# A nanobody against an S1 motif protein from Lactobacillus iners

The surface that this nanobody (VHH) covered was a group of β-strands and their neighbouring loops, where lysine and arginine sat among small polar and aliphatic side chains. It belonged to an S1 motif domain-containing protein from Lactobacillus iners, and the sequence used may be one domain of that protein. All structures and binding effects here were computed, not measured, and could be mistaken.

Target sequence: MKYLVGLRVSAKVDQVIASGIKVILNNGRRGFIHWRDFGPLWDLKKNSFTKGQILRLVIVAINEKGEILLSLNRVNESTLVDPTNPFNKSDDFAGTLKCLLKEAEDLFNQFN

Starting nanobody: EVQLVESGGGLVQAGGSLRLSCVASGITFDDYGMAWYRQPPGNERDWVATIFDDDTDYADSVKGRFTVSRDNAKNTLYLQMNSLEPEDTATYYCWDAERNIWGQGTLVTVSS

Backbone model:
């Protein structure tokens, strides 16, 4: 499976460290959740994660080396469009409408 | 419509066994992660077991007593629960993490 920004994936917790959570994606591919994803509650929340536990995450970045950065708290963020489901199933109706309006504007401008 | 439906819960005496099933409709299982969670009365939902790329992982409280497996041809996830203890009393849920689909739960009551 090709990993892209916005893709929702399942990943297994491998190790909780001070800077975040190391995870294993499908076929052994490695990923990371940075502590800033949890904000000021990171020190409290890190104790709630256990090696072997599965998380549903969204890919937020892939660097030049192919390293995958993921987010737990942004998984329902409609502005991170899932490339396999462009029509967002989240409750964020305003964000979905904004994306549709932007797509319409872009198409309209192309015919000028 | 995509659904997960748990079954096999009930009342059982301590030391007994139950086998839970989670049947999917509207999707086909794959190698992505699925999990069992449980919610004891008056408590938060706790992770129980994971199956991910045919690897299995267990919470310490159930390791050696519970076994998770799946049959992708039948779209069914299983939880074999042996040597049940009163502390295992909970509503058990299956979860397809990538699709973020939860079942409705099946109640397991373990009496002493």
């Amino acid at each position: 499976m090709k990993y892209l920004v916005g893709l929702r994936v399942s990943a297994k917790v491998d190790q909780v460290i001070a800077s975040g959570i190391k995870v294993i994606l499908n076929n052994g591919r490695r990923g990371f959740i940075h502590w800033r994803d949890f904000g000021p509650l990171w020190d409290l929340k890190k104790n709630s994660f256990t090696k072997g536990q599965i998380l549903r995450l969204v890919i937020v970045a892939i660097n030049e080396k192919g390293e995958i950065l993921l987010s737990l708290n942004r998984v329902n963020e409609s502005t991170l469009v899932d490339p396999t489901n462009p029509f967002n199933k989240s409750d964020d109706f305003a964000g979905t409408l904004k994306c549709l309006l932007k797509e319409a504007e872009d198409l309209f401008n192309q015919f000028n | 419509e995509v659904q997960l439906v748990e079954s096999g819960g009930g009342l059982v005496q301590a030391g007994g066994s139950l086998r839970l099933s989670c049947v999917a409709s509207g999707i086909t299982f794959d190698d992505y992660g699925m999990a069992w969670y449980r919610q004891p009365p008056g408590n938060e939902r706790d992770w129980v077991a994971t199956i991910f790329d045919d690897d299995t992982d267990y919470a310490d409280s159930v390791k050696g007593r519970f076994t998770v497996s799946r049959d992708n041809a039948k779209n069914t996830l299983y939880l074999q629960m042996n040597s049940l203890e009163p502390e295992d009393t909970a509503t058990y849920y299956c979860w397809d993490a990538e699709r973020n689909i939860w079942g409705q739960g099946t109640l397991v009551t373990v009496s002493s």

Numbering is sequential along each chain and follows no antibody scheme. Every change was made in the nanobody, and each candidate was built from and compared with the running best, initially the starting design.

## CDR1 and CDR3 near the target's Ile54 and Arg56

The first candidate carried p.Ala35Gly, at a CDR1 position with no steady contact with the target. It was far inferior by the score, and the model could not place it reliably. No lost contact explained this, though glycine may have loosened the backbone.

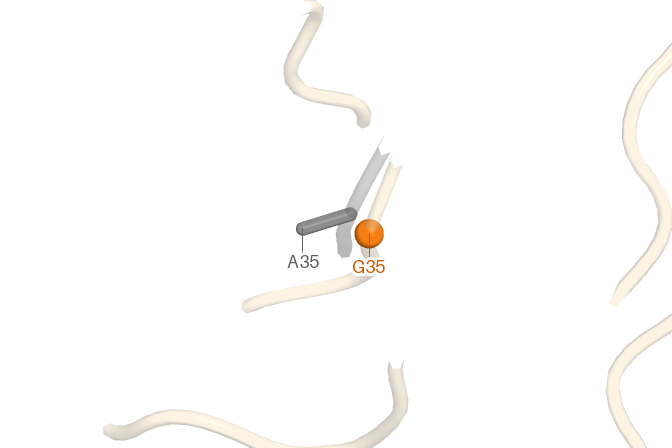
Close-up of p.Ala35Gly, with no target residue near enough to draw; in the close-ups, old side chains are gray, new ones orange and target residues blue. These views use one predicted model apiece and draw its polar contacts as dashes; the text goes by what most predictions agree on, which may be fewer bonds.

In CDR3, p.Ala97Asp replaced a residue whose backbone hydrogen-bonded to the target's Arg56. The change was predicted to weaken binding greatly, and no dependable binding mode remained. Although an acid near arginine looks attractive, the target's Ile54 was also close, and partly burying a charge there may have been too costly.

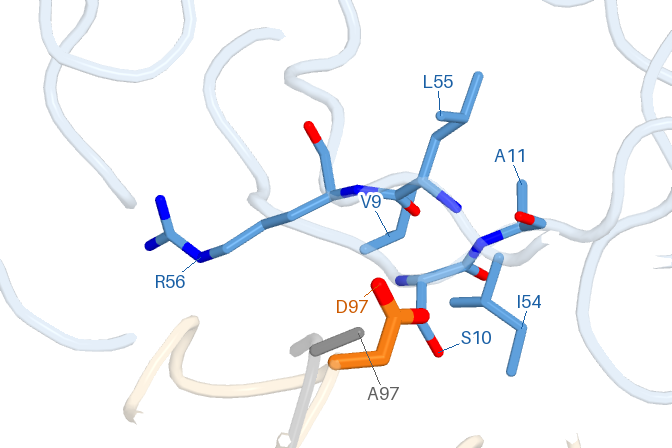
p.Ala97Asp overlaid on the earlier pose, with target residues Ser10, Ile54 and Arg56.

The next candidate combined p.Asp57Met, p.Trp95Ile and p.Ala97Trp. Asp57 in CDR2 had formed a salt bridge with the target's Lys12 and touched its Gly52, Trp95 had rested against the target's Ile54 and Arg56, and Ala97 had made the backbone bond to Arg56. The candidate scored far below the running best, with its position uncertain. The lost charge, the smaller side chain at 95 or crowding at 97 could each have contributed.

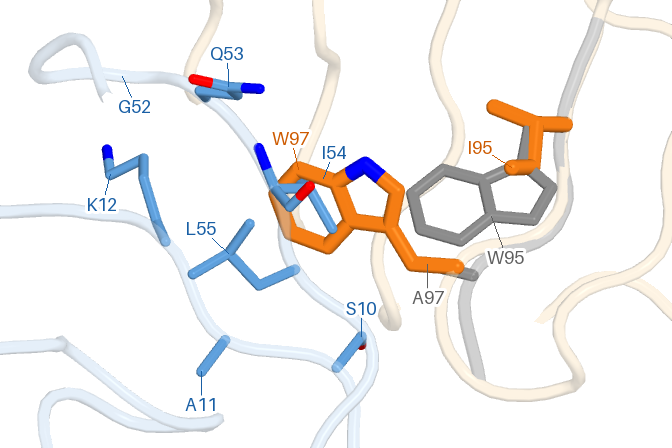
p.Ala97Trp and p.Trp95Ile overlaid on the earlier pose, near the target's Ser10, Gln53 and Ile54.

Another set, p.Gly33Tyr, p.Thr50Asn and p.Asn100Glu, spanned all three CDRs. Gly33 had grazed the target's Ser10 and Ile54, Thr50 had touched that Ile54 and hydrogen-bonded to the backbone of the target's Gly52, and Asn100 had lain against the target's Arg56. The set was expected to hurt badly, and gave no trustworthy complex. Tyrosine may not have fitted where glycine had, but the three effects could not be separated.

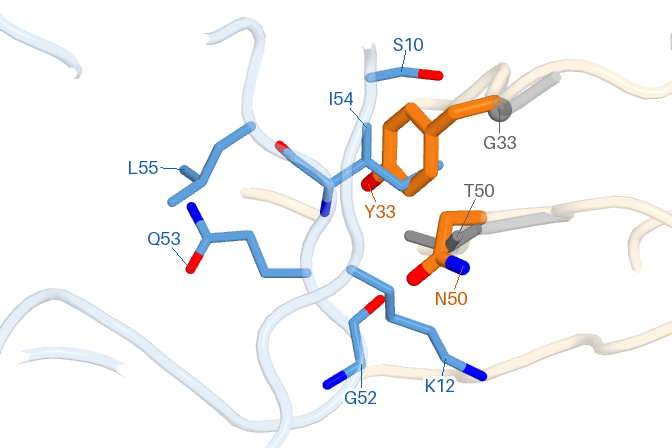
p.Gly33Tyr and p.Thr50Asn overlaid on the earlier pose, by the target's Ser10, Gly52 and Ile54.

## The CDR2 ring and the CDR3 backbone

The change p.Phe52Asn removed a CDR2 ring that had contacted the target's Ser10, Ala11, Lys12, Leu25, Asn26 and Ile54. It was predicted to be very harmful, leaving the docking unresolved. A small polar amide probably could not replace a broad nonpolar face spread across neighbouring strands.

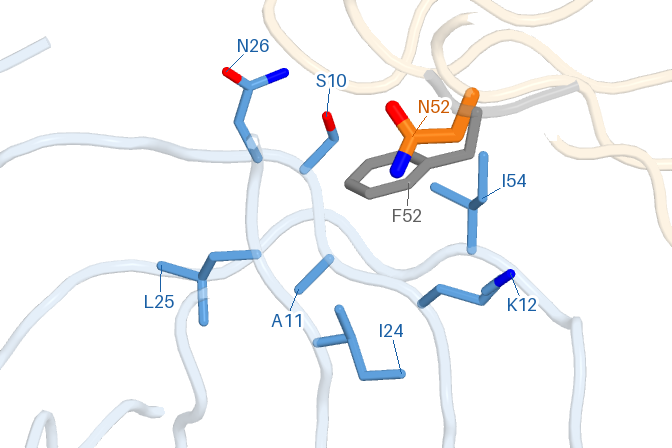
p.Phe52Asn overlaid on the earlier pose, among the target's Ser10, Ala11, Lys12, Leu25 and Asn26.

Glu98 in CDR3, which hydrogen-bonded through its backbone to the target's Arg56, was altered by p.Glu98Phe. This candidate scored far below the running best and had no settled placement. Phenylalanine can make the same backbone bond, so the side chain presumably mattered, perhaps because an acid suited the target's nearby Arg8 and Arg56.

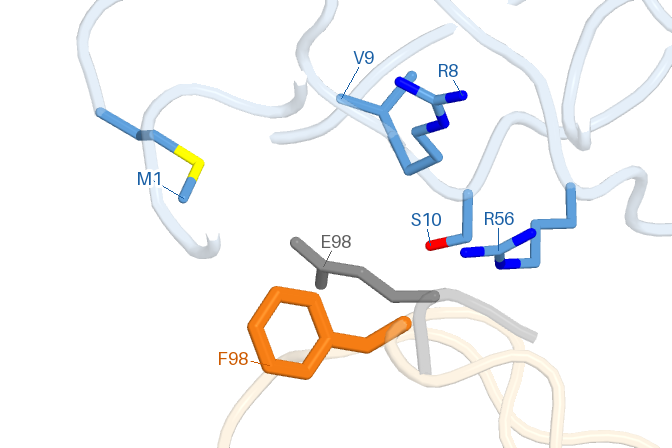
p.Glu98Phe overlaid on the earlier pose, with the target's Arg8, Ser10 and Arg56.

Next came p.Tyr32Gly, p.Phe52Lys and p.Asp57Gln together. Tyr32 in CDR1 had leaned on the target's Met1 and Asn26, Phe52 had covered the patch around its Ala11, and Asp57 had paired with its Lys12. Predicted binding weakened sharply, and the arrangement of the chains became unclear. Two rings and an acid were gone, and the new lysine may also have repelled the target's Lys12.

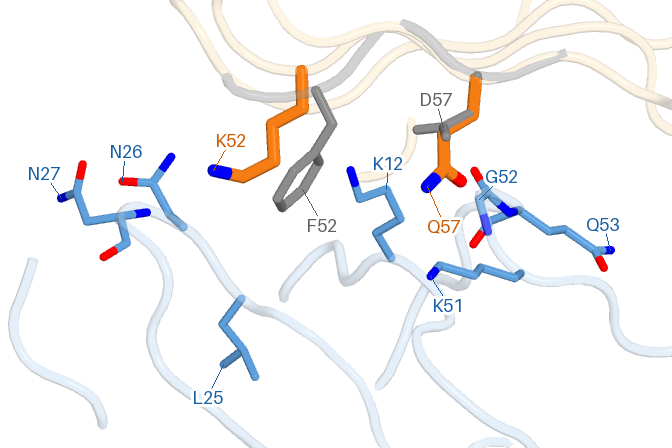
p.Phe52Lys and p.Asp57Gln overlaid on the earlier pose, near the target's Lys12, Asn26 and Gly52.

A further candidate joined p.Asp31Ser and p.Ala35Gly in CDR1 with p.Ala97Pro in CDR3. Asp31 had only brushed the target's Asn26, Ala35 had lacked a steady partner, and Ala97 had bonded through its backbone to the target's Arg56. The candidate was superior by the score and became the running best, carrying all three changes forward.

Pro97 kept the backbone bond and nestled against the target's Ser10, Ile54 and Arg56. Gly35 just reached that Ile54, while Ser31 made no steady contact. The nanobody's Thr50 and framework Tyr37 also gained hydrogen bonds to the backbone of the target's Ile54. Proline may have stiffened CDR3 while adding compact nonpolar surface, but no change was isolated as the cause. Since p.Ala35Gly alone had been predicted to hurt, its effect may have depended on its companions.

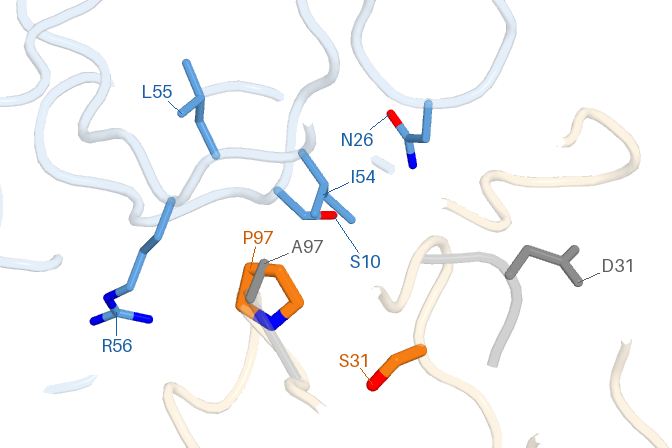
p.Ala97Pro and p.Asp31Ser with the target's Ser10, Asn26, Ile54 and Arg56.

## CDR2 at the target's Lys12, with CDR1 alongside

On the new running best, p.Asp57Thr replaced the acid that paired with the target's Lys12 and touched its Gly52. The change was expected to hurt severely, and the resulting complex was too uncertain to interpret. Neutral threonine cannot form a salt bridge, which suggested that the charge mattered even with the nanobody's Asp55 serving the same lysine.

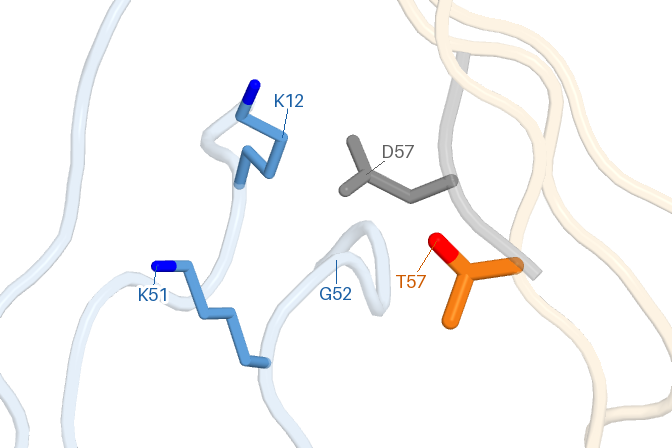
p.Asp57Thr beside the target's Lys12, Lys51 and Gly52.

The following candidate contained p.Gly35Leu, p.Asp55Glu and p.Arg99Leu. Gly35 and the CDR3 residue Arg99 had made only glancing contact with the target's Ile54 and Arg56 respectively, while Asp55 had formed a salt bridge with its Lys12. By the score it was far inferior, and no reliable placement emerged. Glutamate preserved the charge, so its extra length, crowding at 35 or the loss of Arg99 might have been responsible.

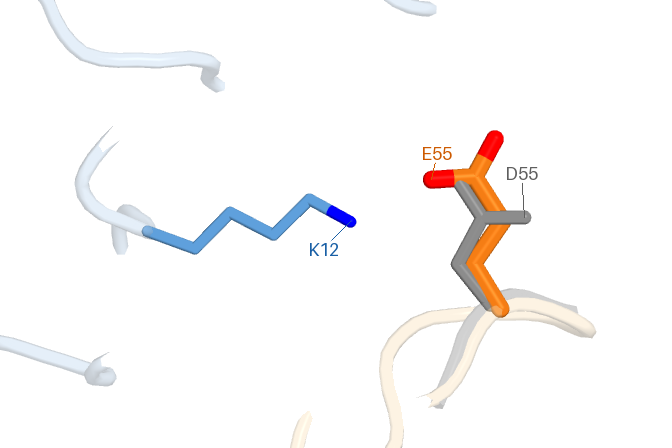
p.Asp55Glu overlaid on the earlier pose, next to the target's Lys12.

The changes p.Tyr32Trp, p.Gly35Ser and p.Phe52Ile were tried as a group. Tyr32 had rested on the target's Asn26, Gly35 had skimmed its Ile54, and Phe52 had covered its Ser10, Ala11, Lys12, Leu25 and Asn26. The group was predicted to be strongly harmful, with the binding mode left in doubt. Branched isoleucine may have been a poor substitute for a flat ring, though the other changes could equally have contributed.

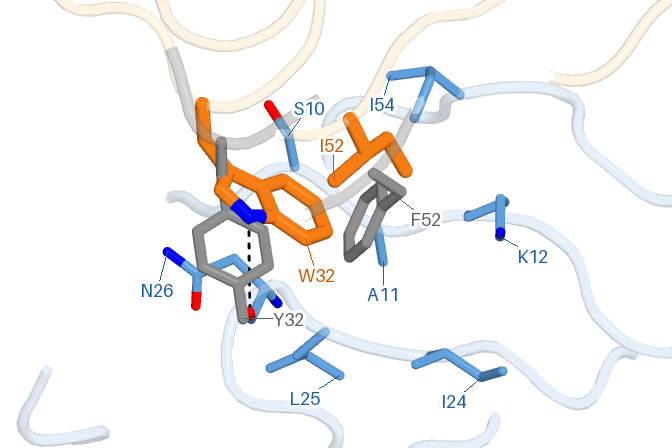
p.Phe52Ile and p.Tyr32Trp among the target's Ser10, Ala11, Lys12, Leu25 and Asn26.

With p.Tyr32Asn, p.Gly35Lys and p.Asp57Ser, a candidate altered the residues that met the target's Asn26, Ile54 and Lys12 respectively. It scored far below the running best and could not be docked with confidence. The missing salt bridge was one plausible cause, along with the lost ring and a long charged side chain in glycine's place.

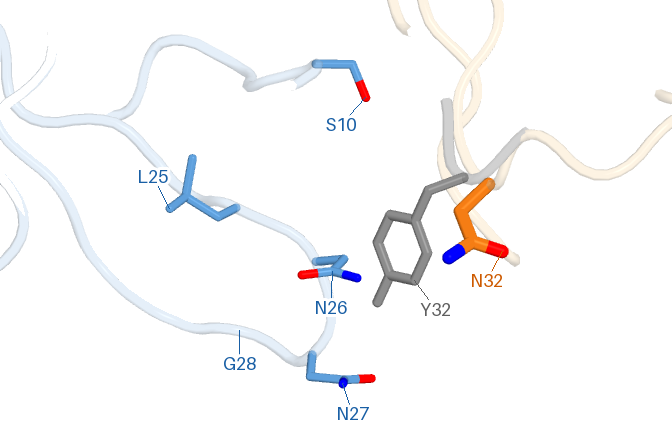
p.Tyr32Asn overlaid on the earlier pose, near the target's Ser10, Asn26 and Asn27.

Another candidate brought together p.Tyr32Phe, p.Phe52Gly and p.Asp57Tyr. As before, Tyr32 had met the target's Asn26, Phe52 the patch around its Ala11, and Asp57 its Lys12 and Gly52. The combination was predicted to weaken binding drastically, and yielded no credible complex. Because both the ring at 52 and the acid at 57 were removed, it revealed little about Tyr32's hydroxyl.

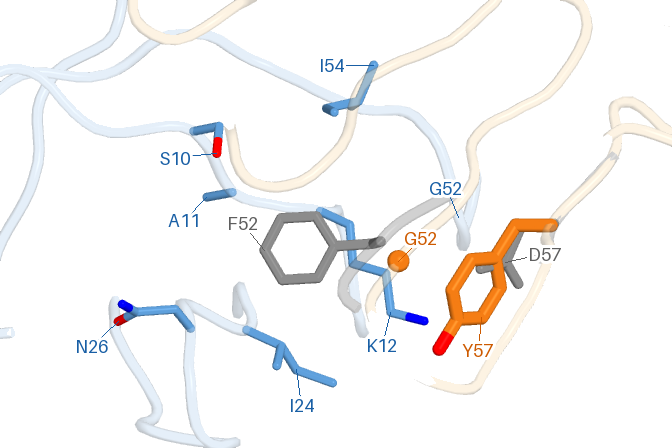
p.Phe52Gly and p.Asp57Tyr overlaid on the earlier pose, with the target's Ala11, Lys12, Asn26 and Gly52.

## The margins of the interface and the CDR1 ring

The single change p.Met34Phe affected a CDR1 residue in faint contact with the target's Ile54. It was expected to help, and this candidate became the running best. Phe34 touched Ile54 just as lightly, but the nanobody's Tyr32 gained contact with the target's Asn27. Position 34 usually points into a nanobody's core, so the ring may have acted by adjusting CDR1 from beneath.

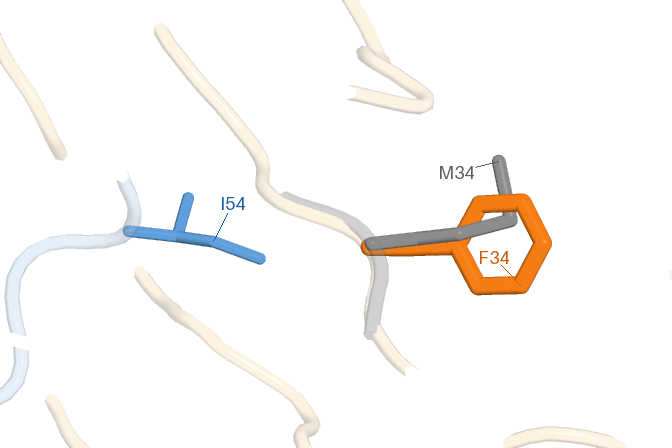
p.Met34Phe with the target's Ile54.

Then p.Phe34Arg, p.Glu98Pro and p.Asn100Tyr were combined. Phe34 had grazed the target's Ile54, while Glu98's backbone and Asn100 had both engaged its Arg56. The candidate was far inferior by the score, and its position on the target was indeterminate. Arginine may have disturbed the nanobody's core, and proline at 98 removed both an acid and a backbone NH, but the blame could not be divided.

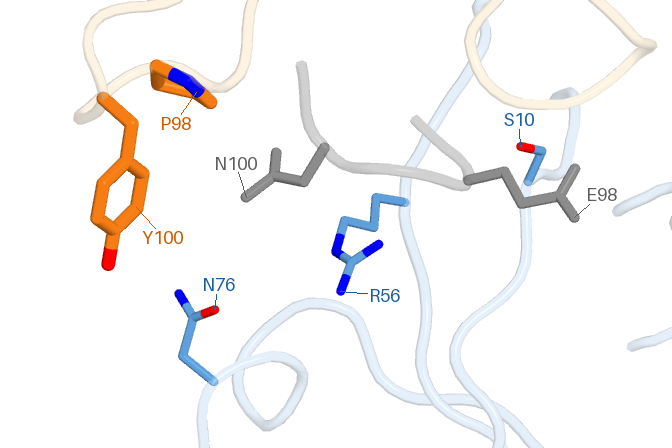
p.Asn100Tyr and p.Glu98Pro overlaid on the earlier pose, by the target's Ser10, Arg56 and Asn76.

In CDR2, p.Ile51Phe replaced a residue with no steady target contact. It was predicted to strengthen binding and was kept in the running best. Phe51 made no steady contact either, but other residues changed partners. The nanobody's Tyr32 gave up its contact and hydrogen bond with the target's Asn27, instead settling against the target's Ser10 and bonding to its backbone. The nanobody's Asp53 gained a hydrogen bond to the backbone of Asn27. The benefit was therefore probably indirect, arising from how the loops were supported.

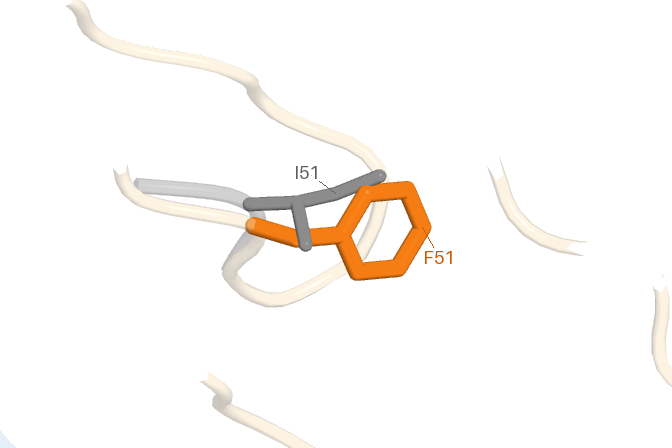
p.Ile51Phe, with no target residue close enough to be drawn.

The change p.Tyr32Trp was now tested alone, at a point when Tyr32 touched the target's Met1, Ser10 and Asn26 and hydrogen-bonded to the Ser10 backbone. It scored far below the running best. Trp32 retained only the Asn26 contact, suggesting that the larger ring, which lacks a hydroxyl, could not take up tyrosine's position.

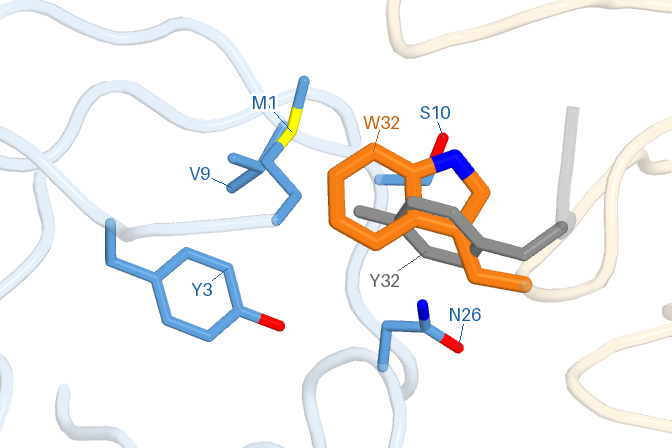
p.Tyr32Trp near the target's Met1, Ser10 and Asn26.

## The complete interface

The best design overall carried p.Asp31Ser, p.Met34Phe, p.Ala35Gly, p.Ile51Phe and p.Ala97Pro. It scored far above the starting nanobody, although its predicted interface was only moderately confident.

Final nanobody: EVQLVESGGGLVQAGGSLRLSCVASGITFDSYGFGWYRQPPGNERDWVATFFDDDTDYADSVKGRFTVSRDNAKNTLYLQMNSLEPEDTATYYCWDPERNIWGQGTLVTVSS

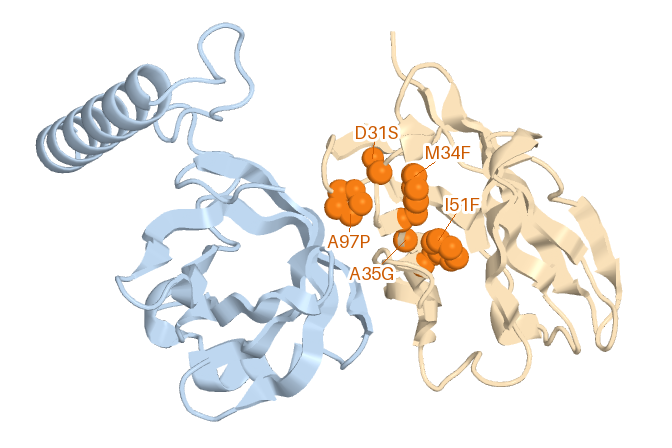
The whole final complex, with the target pale blue, the nanobody pale orange and side chains that differ from the start as orange spheres.

The predictions favored a flat aromatic ring at nanobody position 52, over the target's Ser10, Ala11, Lys12, Ile24 and Leu25, and tyrosine at 32, beside its Met1, Ser10 and Asn26. They favored acids facing the target's Lys12, with clearer evidence for Asp57 than for Asp55, and glutamate at 98 near its Arg56.

Along the target's stretch from Thr50 to Arg56, the nanobody's Trp47, Trp95, Pro97 and Asn100 supplied packing, while Tyr37 and Thr50 bonded to the target's backbone. Compact Pro97 was favored together with Ser31 and Gly35, and the individual roles of the others were not isolated. Phenylalanines at 34 and 51 were each predicted to help despite little or no direct contact.

The predictions argued against losing the ring at 52, neutralizing 57, or placing aspartate at 97, phenylalanine at 98 or tryptophan at 32. They also disfavored glycine at 35 on its own, as well as every tested combination that enlarged that position once it was glycine.